The target is a ribonuclease HI family protein from a Deltaproteobacteria bacterium.

Target sequence: MDKEQARRLLRGAAQQLGAAEPKQRPTARVTSPGEARRVRVFTDGAARGNPGLAGAGAVILDEKGRVLARLGRFLGKQTNNVAEYQGLLLGLRRARQMGAREVEVRADSQLLIRQLQGKYAVKNEVLKRLHEEALALLRSFERYELTHIPREQNTLADEMSNRAIDEQMTDA

Starting minibinder sequence: DHEGEFAAFSRSDYPRLVDRVLAARERETSPRVREALAQFANAIIRVLEGDGTPRGVARAYSGYLASR

Here is the predicted structure of the unmutated complex.
């Protein structure tokens, strides 16, 4: 017997178990042609005063840097930090709707990024609710990354947040 | 008296201060001192959130000094 026979049984068992355990979350969807599986989401919030007239902005790129969406939403009177969270939610909701599986968030708010990373507590009650919603949405992706970027690298999202105010945009 | 010291910080320096306070808390073993450091970090975070003041930060810092 049986080293040879034992090896055959083990190889057969390995093949039966398969190389890939199906993740088999039936909710996972194949990204269609022309839609990106992994996207970069640039987000920003603007407020004219704190609080003041506020706008959420987001821009979604594919891995090649092609713009897939430019988003803006007028928020009415809000604080700067509420607008920043709303910009994030705007971008993440659209990335989810587009069927993205992986998201790379880029934002110029250190507070936002560090609160999402769990490095800073969230003390403000309004921000707590937005933070909980943002985390729930981030966790719905297969993978996410959070990166703080300099303001100079966030100009498109900044433009969209300001346009949202100027045009009082109601559609993402 | 510490209010003037914290008011002199640039707003861009406040995240660095939070990071230093949190790092100090990670090294601390006294539950009382750890709690004081948490309150100090939270006071600074409230400034970053828009609800806090340098006076609140100074008060929390004084609480930390007293806890040592």
């Amino acid at each position: 017997m049986d080293k040879e026979q034992a090896r055959r049984l083990l190889r057969g068992a390995a093949q039966q178990l398969g190389a890939a355990e199906p993740k088999q979350r039936p909710t996972a969807r194949v990204t269609s042609p022309g839609e990106a599986r992994r996207v970069r989401v640039f987000t920003d919030g603007a407020a004219r005063g704190n609080p003041g007239l506020a706008g959420a902005g987001a821009v979604i790129l594919d891995e090649k840097g092609r713009v897939l969406a430019r988003l803006g939403r007028f928020l009415g009177k809000q604080t700067n930090n509420v607008a920043e969270y709303q910009g994030l939610l705007l971008g993440l909701r659209r990335a989810r709707q587009m069927g993205a599986r992986e998201v790379e968030v880029r934002a110029d708010s250190q507070l936002l990024i560090r609160q999402l990373q769990g490095k800073y507590a969230v003390k403000n009650e309004v921000l707590k609710r937005l933070h909980e919603e943002a985390l729930a949405l981030l966790r719905s992706f297969e993978r996410y990354e959070l990166t703080h970027i300099p303001r100079e690298q966030n100009t498109l999202a900044d433009e969209m947040s300001n346009r949202a105010i100027d045009e009082q945009m109601t559609d993402a | 008296d510490h209010e003037g010291e914290f008011a002199a910080f640039s707003r861009s320096d406040y995240p660095r201060l939070v990071d230093r306070v949190l790092a100090a808390r990670e090294r601390e073993t006294s539950p009382r001192v750890r709690e004081a450091l948490a309150q100090f970090a939270n006071a600074i975070i409230r400034v970053l959130e828009g609800d806090g003041t340098p006076r609140g930060v100074a008060r929390a810092y004084s609480g930390y000094l007293a806890s040592r």

All structures and binding outcomes described here are computed, not measured in experiments.

## Variant 1: Val18 and Ile45

The binder takes phenylalanine in place of Val18 on helix 2 and tyrosine in place of Ile45 on helix 3. In the starting design, the first parent, both residues rest against target Tyr120, and Ile45 also meets target Ala121.

Together the swaps are predicted to weaken binding greatly, and no reliable pose emerges. Two added rings may crowd Tyr120, though neither can be blamed alone. The parent stays.

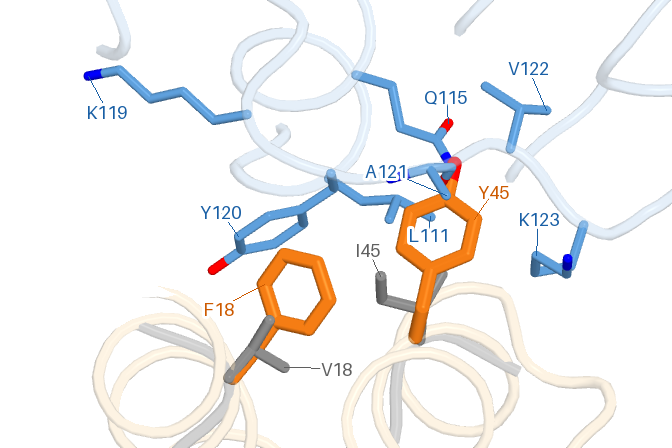
Phe18 and Tyr45 are overlaid on the parent's pose near target Tyr120 and Ala121, with old side chains gray, new ones orange and target residues blue. Only one of the repeated predictions is pictured each time, with dashes for its possible hydrogen bonds; a bond that most other predictions lack is treated as absent in the text.

## Variant 2: Val18 and Arg46

This variant has threonine in place of Val18, which touches target Tyr120, and tyrosine in place of Arg46, a helix 3 residue that lies against target Lys123 despite their shared positive charge.

The pair is predicted to weaken binding and is dropped. Each new residue keeps the old partner, the pose shifts, and binder Asp19 gains packing against Tyr120. A polar threonine beside that ring may cost more than relieving the charge repulsion gains, but the contacts do not settle the cause.

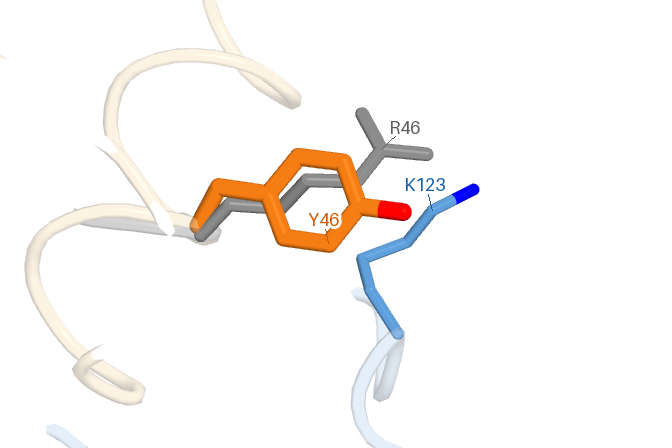
Tyrosine in place of Arg46 is shown with target Lys123.

## Variant 3: Val18 and Asn42

Leucine goes in place of Val18, against target Tyr120, and aspartate in place of Asn42, which touches target Lys123 from helix 3.

This combination is predicted to strengthen binding, and it becomes the parent. Leu18 still meets Tyr120, while Asp42 adds a salt bridge to its contact with Lys123. As the pose adjusts, binder Ile45 also reaches Lys123, and binder Pro15 loses a backbone hydrogen bond to Tyr120. Pairing a negative charge with the lysine is a plausible source of the gain, although the two swaps are not tested separately.

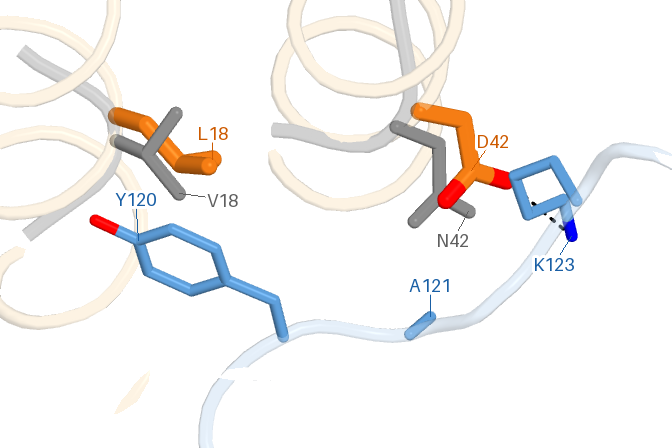
The Asp42 and Leu18 swaps appear with target Tyr120, Ala121 and Lys123.

## Variant 4: Val33

The swap is threonine in place of Val33, a helix 3 residue with no lasting contact with the target.

Predicted binding is essentially unchanged, and the parent keeps valine. Threonine makes no steady contact either, so this similarly sized replacement probably sits too far away to matter.

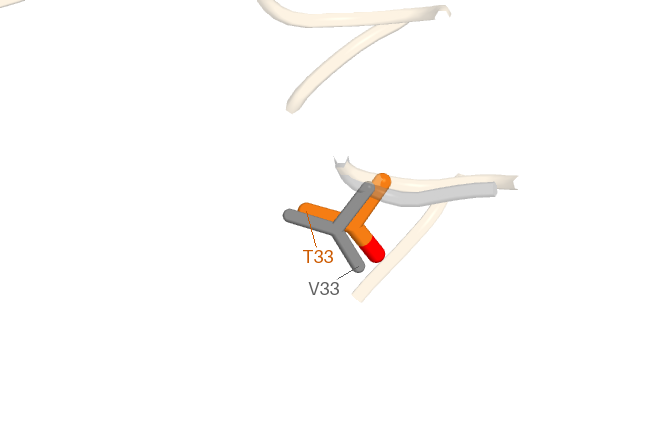
Threonine in place of Val33 is shown, with no target residue near enough to draw.

## Variant 5: Glu49

Methionine stands in place of Glu49 on helix 3. The glutamate hydrogen-bonds to target Gln115 and to the backbone of target Lys123 and Asn124, and lies against those last two residues and Leu127. Its own backbone bonds to target Asn81.

The swap is predicted to weaken binding sharply and is discarded. The binder cannot be placed with confidence. Methionine has comparable reach, but it likely cannot replace the hydrogen bonds that a carboxylate accepts.

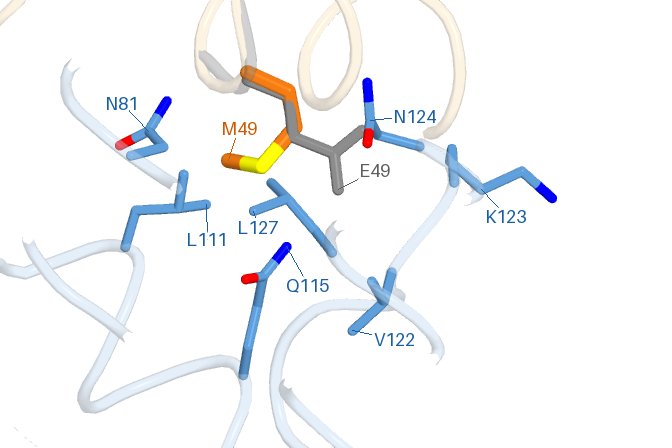
Methionine in place of Glu49 is overlaid on the parent's pose among target Gln115, Lys123, Asn124 and Leu127.

## Variant 6: Glu49

Here proline is in place of Glu49, the hydrogen-bonding partner of target Asn81, Gln115, Lys123 and Asn124.

A large weakening of binding is predicted, with no dependable pose, so glutamate stays. Proline removes the carboxylate and may also distort the helix, since its ring restricts the backbone and leaves no amide hydrogen.

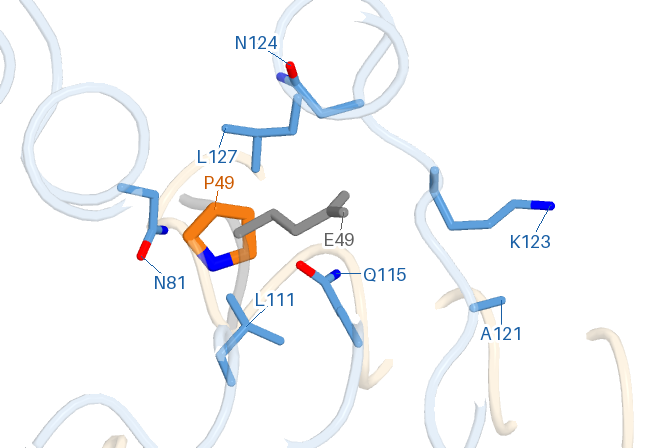
Proline in place of Glu49 is laid onto the parent's pose near target Asn81, Gln115, Lys123 and Asn124.

## Variant 7: Asp42 and Leu48

Helix 3 receives glutamate in place of both Asp42 and Leu48. The aspartate forms the salt bridge with target Lys123, while the leucine contacts target Leu111 and bonds through its backbone to target Asn81.

These swaps are predicted to weaken binding severely, and neither is kept. The bound arrangement becomes uncertain. A charge against nonpolar Leu111 seems the likelier problem, because position 42 stays acidic, but the longer side chain there could contribute.

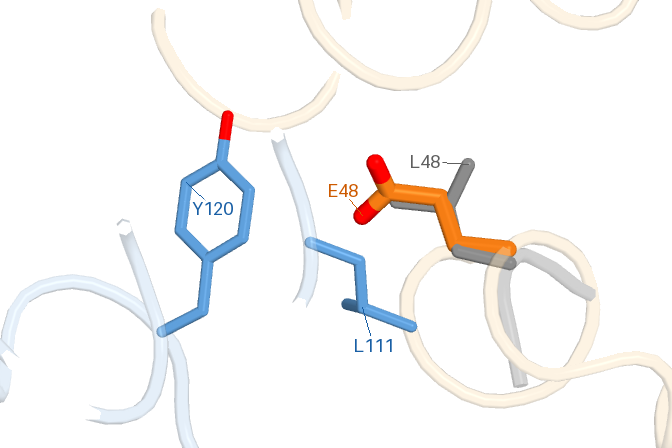
Glutamate in place of Leu48 is superimposed on the parent's pose beside target Leu111 and Tyr120.

## Variant 8: Glu49 and Asp51

The binder carries tryptophan in place of Glu49 and threonine in place of Asp51, in the loop after helix 3. Both original residues hydrogen-bond to target Asn124, and Glu49 also engages target Asn81, Gln115, Lys123 and Leu127.

Binding is predicted to weaken greatly, and the parent stands. No trustworthy pose is found. A bulky indole probably cannot reproduce the glutamate's polar fit; the share due to threonine is unknown.

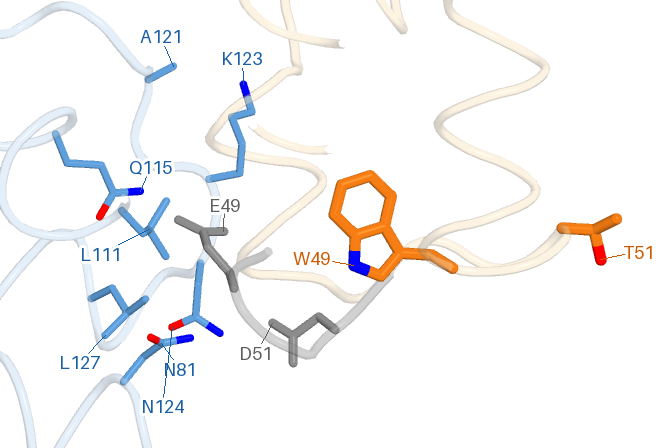
The Trp49 and Thr51 swaps are overlaid on the parent's pose near target Gln115, Lys123, Asn124 and Leu127.

## Variant 9: Leu22

On helix 2, phenylalanine goes in place of Leu22, one of the binder side chains gathered around target Tyr120.

This single swap is predicted to weaken binding drastically, so leucine remains. With no confident placement, there are no new contacts to read. Both residues are hydrophobic, which suggests a problem of shape: the broad, rigid ring may not fit where leucine does.

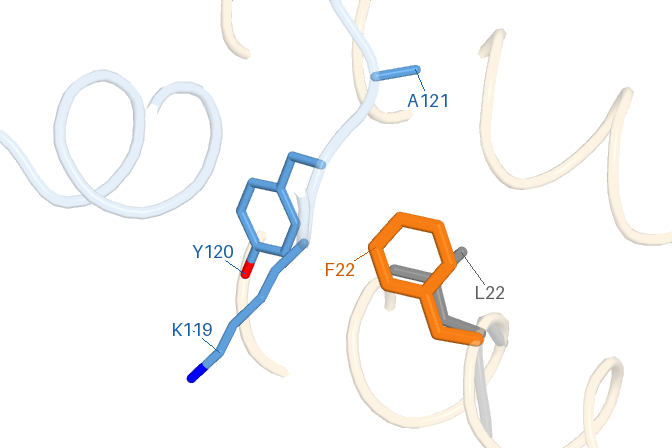
Phenylalanine in place of Leu22 is laid onto the parent's pose by target Lys119, Tyr120 and Ala121.

## Variant 10: Leu48

Tyrosine is put in place of Leu48, whose side chain meets target Leu111 and whose backbone bonds to target Asn81.

The change is predicted to weaken binding and is not carried forward. Tyrosine preserves both interactions, adds a hydrogen bond to the backbone of Leu111 and reaches target Tyr120. Those contacts do not explain the loss, though the accompanying shift in pose may mean that accommodating the ring compromises the overall fit.

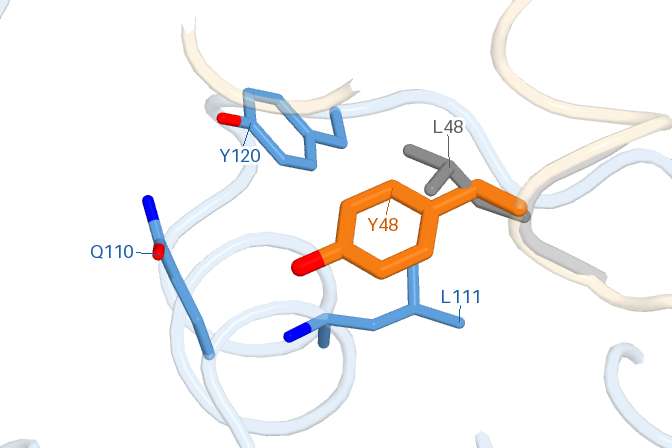
Tyrosine in place of Leu48 appears with target Gln110, Leu111 and Tyr120, the parent overlaid on the new pose.

## Variant 11: Pro15

This variant puts phenylalanine in place of Pro15, a helix 2 residue that only grazes target Gln110 and Tyr120 in the parent.

The swap is predicted to strengthen binding, making this the new parent. Phe15 settles against target Gln110, Leu111 and Tyr120. Its ring likely covers partly nonpolar surface that proline is too compact to reach.

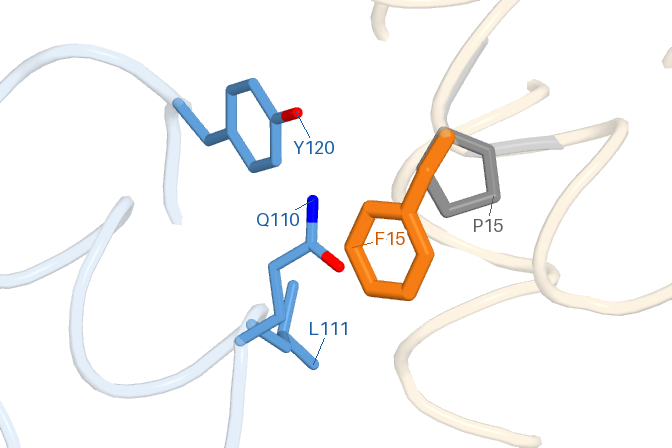
Phenylalanine in place of Pro15 is shown with target Gln110, Leu111 and Tyr120, the previous binder laid onto the new pose.

## Variant 12: Glu49

Methionine is tried in place of Glu49 with Phe15 now present. In this parent the glutamate still hydrogen-bonds to target Asn81, Gln115, Lys123 and Asn124.

Once again the swap is predicted to weaken binding sharply, and it is dropped. No reliable pose forms, suggesting that the added packing at position 15 cannot make up for the missing carboxylate.

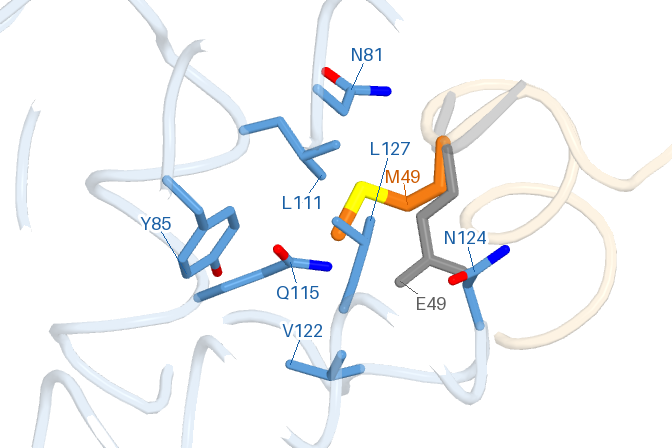
Methionine in place of Glu49 is overlaid on the parent's pose near target Asn81, Gln115, Asn124 and Leu127.

## Variant 13: Arg20

Helix 2 takes glutamate in place of Arg20. The arginine hydrogen-bonds to the backbone of target Arg7 and Leu10 and leans on Leu10.

The charge reversal leaves predicted binding about level, and the parent is retained. The pose shifts and Glu20 finds no steady partner, so the arginine's contacts near the target's N-terminus appear to contribute little.

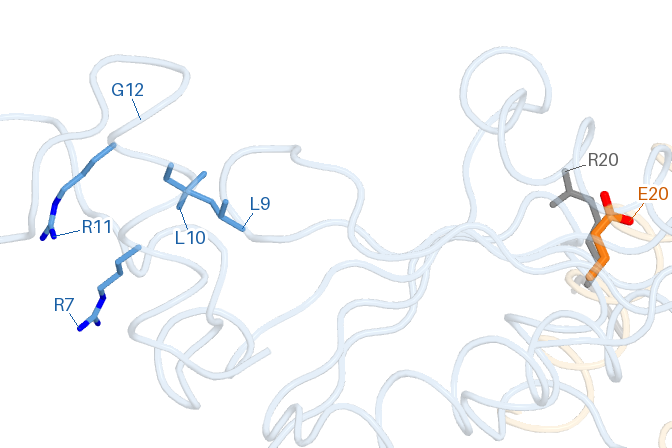
Glutamate in place of Arg20 is drawn with target Arg7, Leu10 and Arg11.

## Variant 14: Leu18 and Arg20

Alanine in place of Leu18, which touches target Tyr120, accompanies glutamate in place of Arg20, which contacts target Arg7 and Leu10.

Binding is predicted neither to strengthen nor to weaken appreciably, and neither swap is adopted. Ala18 still meets Tyr120, while Glu20 has no lasting contact. In the shifted pose, binder Phe15 gains contact with target Arg114 and a backbone hydrogen bond to Tyr120, and binder Asp19 stops packing against Tyr120. This rearrangement may compensate for the smaller side chain.

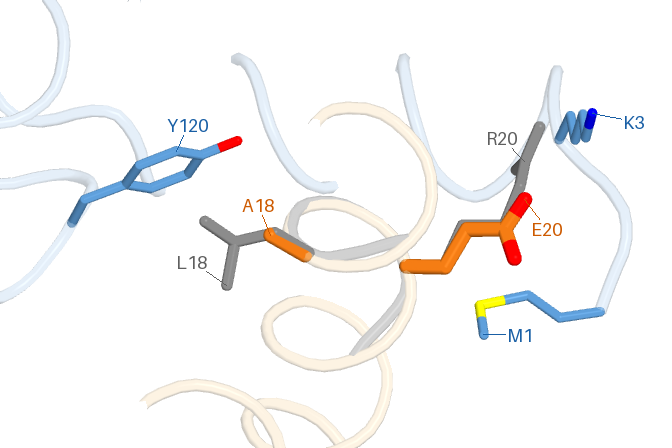
The Ala18 and Glu20 swaps appear with target Met1, Lys3 and Tyr120, the parent laid onto the new pose.

## Variant 15: Glu5

Glutamine comes in place of Glu5, which sits on binder helix 1 near the similarly charged target Asp2.

No real change in binding is predicted, so glutamate stays. The pose moves and the glutamine makes no consistent contact. The repulsion it removes is probably weak, as is common between charges exposed to water.

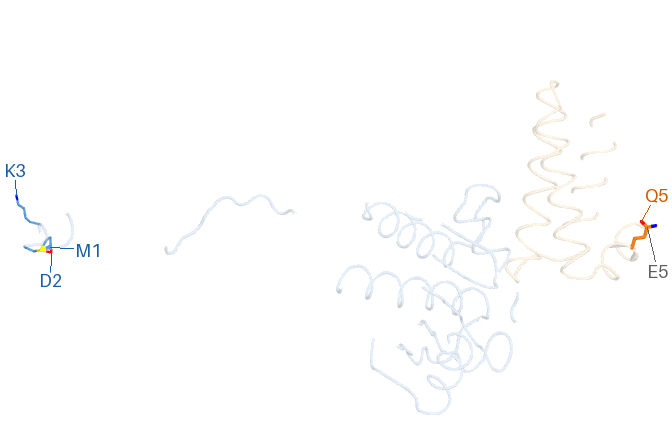
Glutamine in place of Glu5 is shown near target Met1, Asp2 and Lys3.

## Variant 16: Phe9

The binder has valine in place of Phe9, a loop residue without a stable partner on the target.

Predicted binding holds about steady, and the swap is left behind. Although the pose shifts, valine also stays unengaged, suggesting that the interface does not depend on this ring.

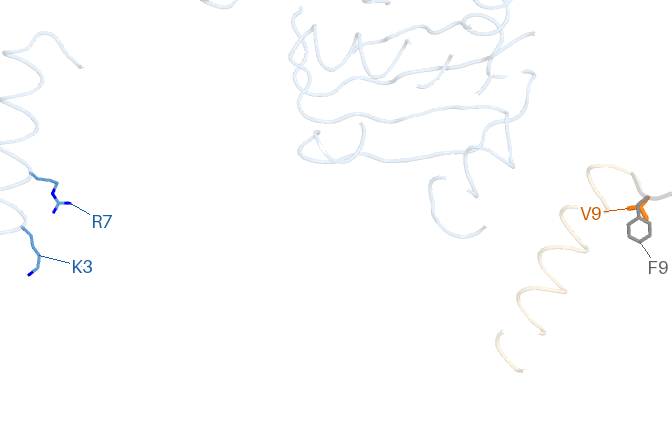
Valine in place of Phe9 is drawn with target Lys3 and Arg7.

## Variant 17: Leu48

Glutamine sits in place of Leu48, which rests on target Leu111 and makes a backbone hydrogen bond to target Asn81.

This swap is predicted to weaken binding, and leucine is kept. Both contacts survive, so the difference probably lies in their quality: a polar amide is a poorer neighbor for Leu111 than a hydrocarbon side chain.

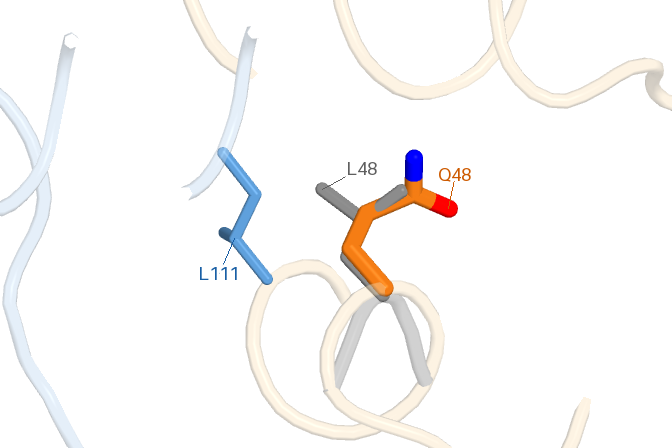
Glutamine in place of Leu48 appears beside target Leu111.

## Variant 18: Phe15 and Glu26

Helix 2 carries asparagine in place of both Phe15 and Glu26. The phenylalanine covers target Gln110, Leu111 and Tyr120, whereas the glutamate has no steady target contact.

The two swaps are predicted to weaken binding and are set aside. Asn15 touches Gln110 and bonds through its backbone to Tyr120, but loses the packing against Leu111 and Tyr120. Asn26 remains unengaged, and binder Arg16 comes near the like charge of target Arg7. Losing the ring is the likeliest cause, consistent with variant 11, though this pair does not isolate it.

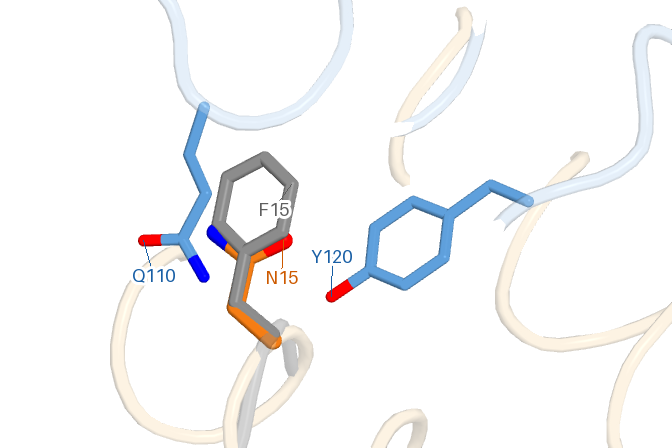
Asparagine in place of Phe15 is shown with target Gln110 and Tyr120, the parent overlaid on the new pose.

## The resulting design

The best design is variant 11, with phenylalanine in place of Pro15, leucine in place of Val18 and aspartate in place of Asn42. Together these swaps are predicted to strengthen binding greatly over the start, and the interface is modelled with confidence.

Final sequence: DHEGEFAAFSRSDYFRLLDRVLAARERETSPRVREALAQFADAIIRVLEGDGTPRGVARAYSGYLASR

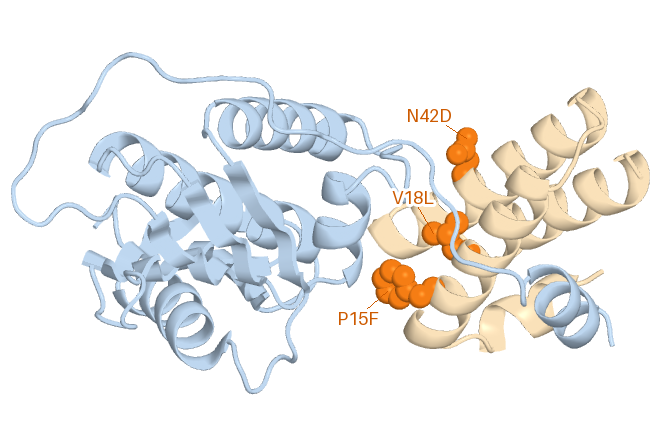
The whole final complex shows the target in pale blue and the binder in pale orange, with side chains that differ from the start as orange spheres.

## What this target wants

The predictions favor a binder that surrounds target Tyr120 and Leu111 with well-fitted nonpolar side chains. On the binder, that means an aromatic ring at position 15, leucine at 22 and 48, and aliphatic residues at 18 and 45. Position 18 tolerates alanine, at least alongside Phe15 and Glu20.

They also favor glutamate at binder position 49, bonded to target Gln115 and the backbone of Lys123 and Asn124; every variant lacking it is predicted to bind far more weakly. Binder Asp42 suits target Lys123, although its benefit is seen only together with Leu18. Binder Asp19 pairs with target Arg114 and Tyr120, and binder Asp51 with target Asn124, but neither is tested alone.

The predictions disfavor phenylalanine at binder position 22, rings at 18 and 45 together, and a polar or bulkier side chain at 48. The swaps tried at binder positions 5, 9, 20 and 33 make little computed difference, so the priority is to preserve Glu49 and the close fit around target Tyr120 and Leu111.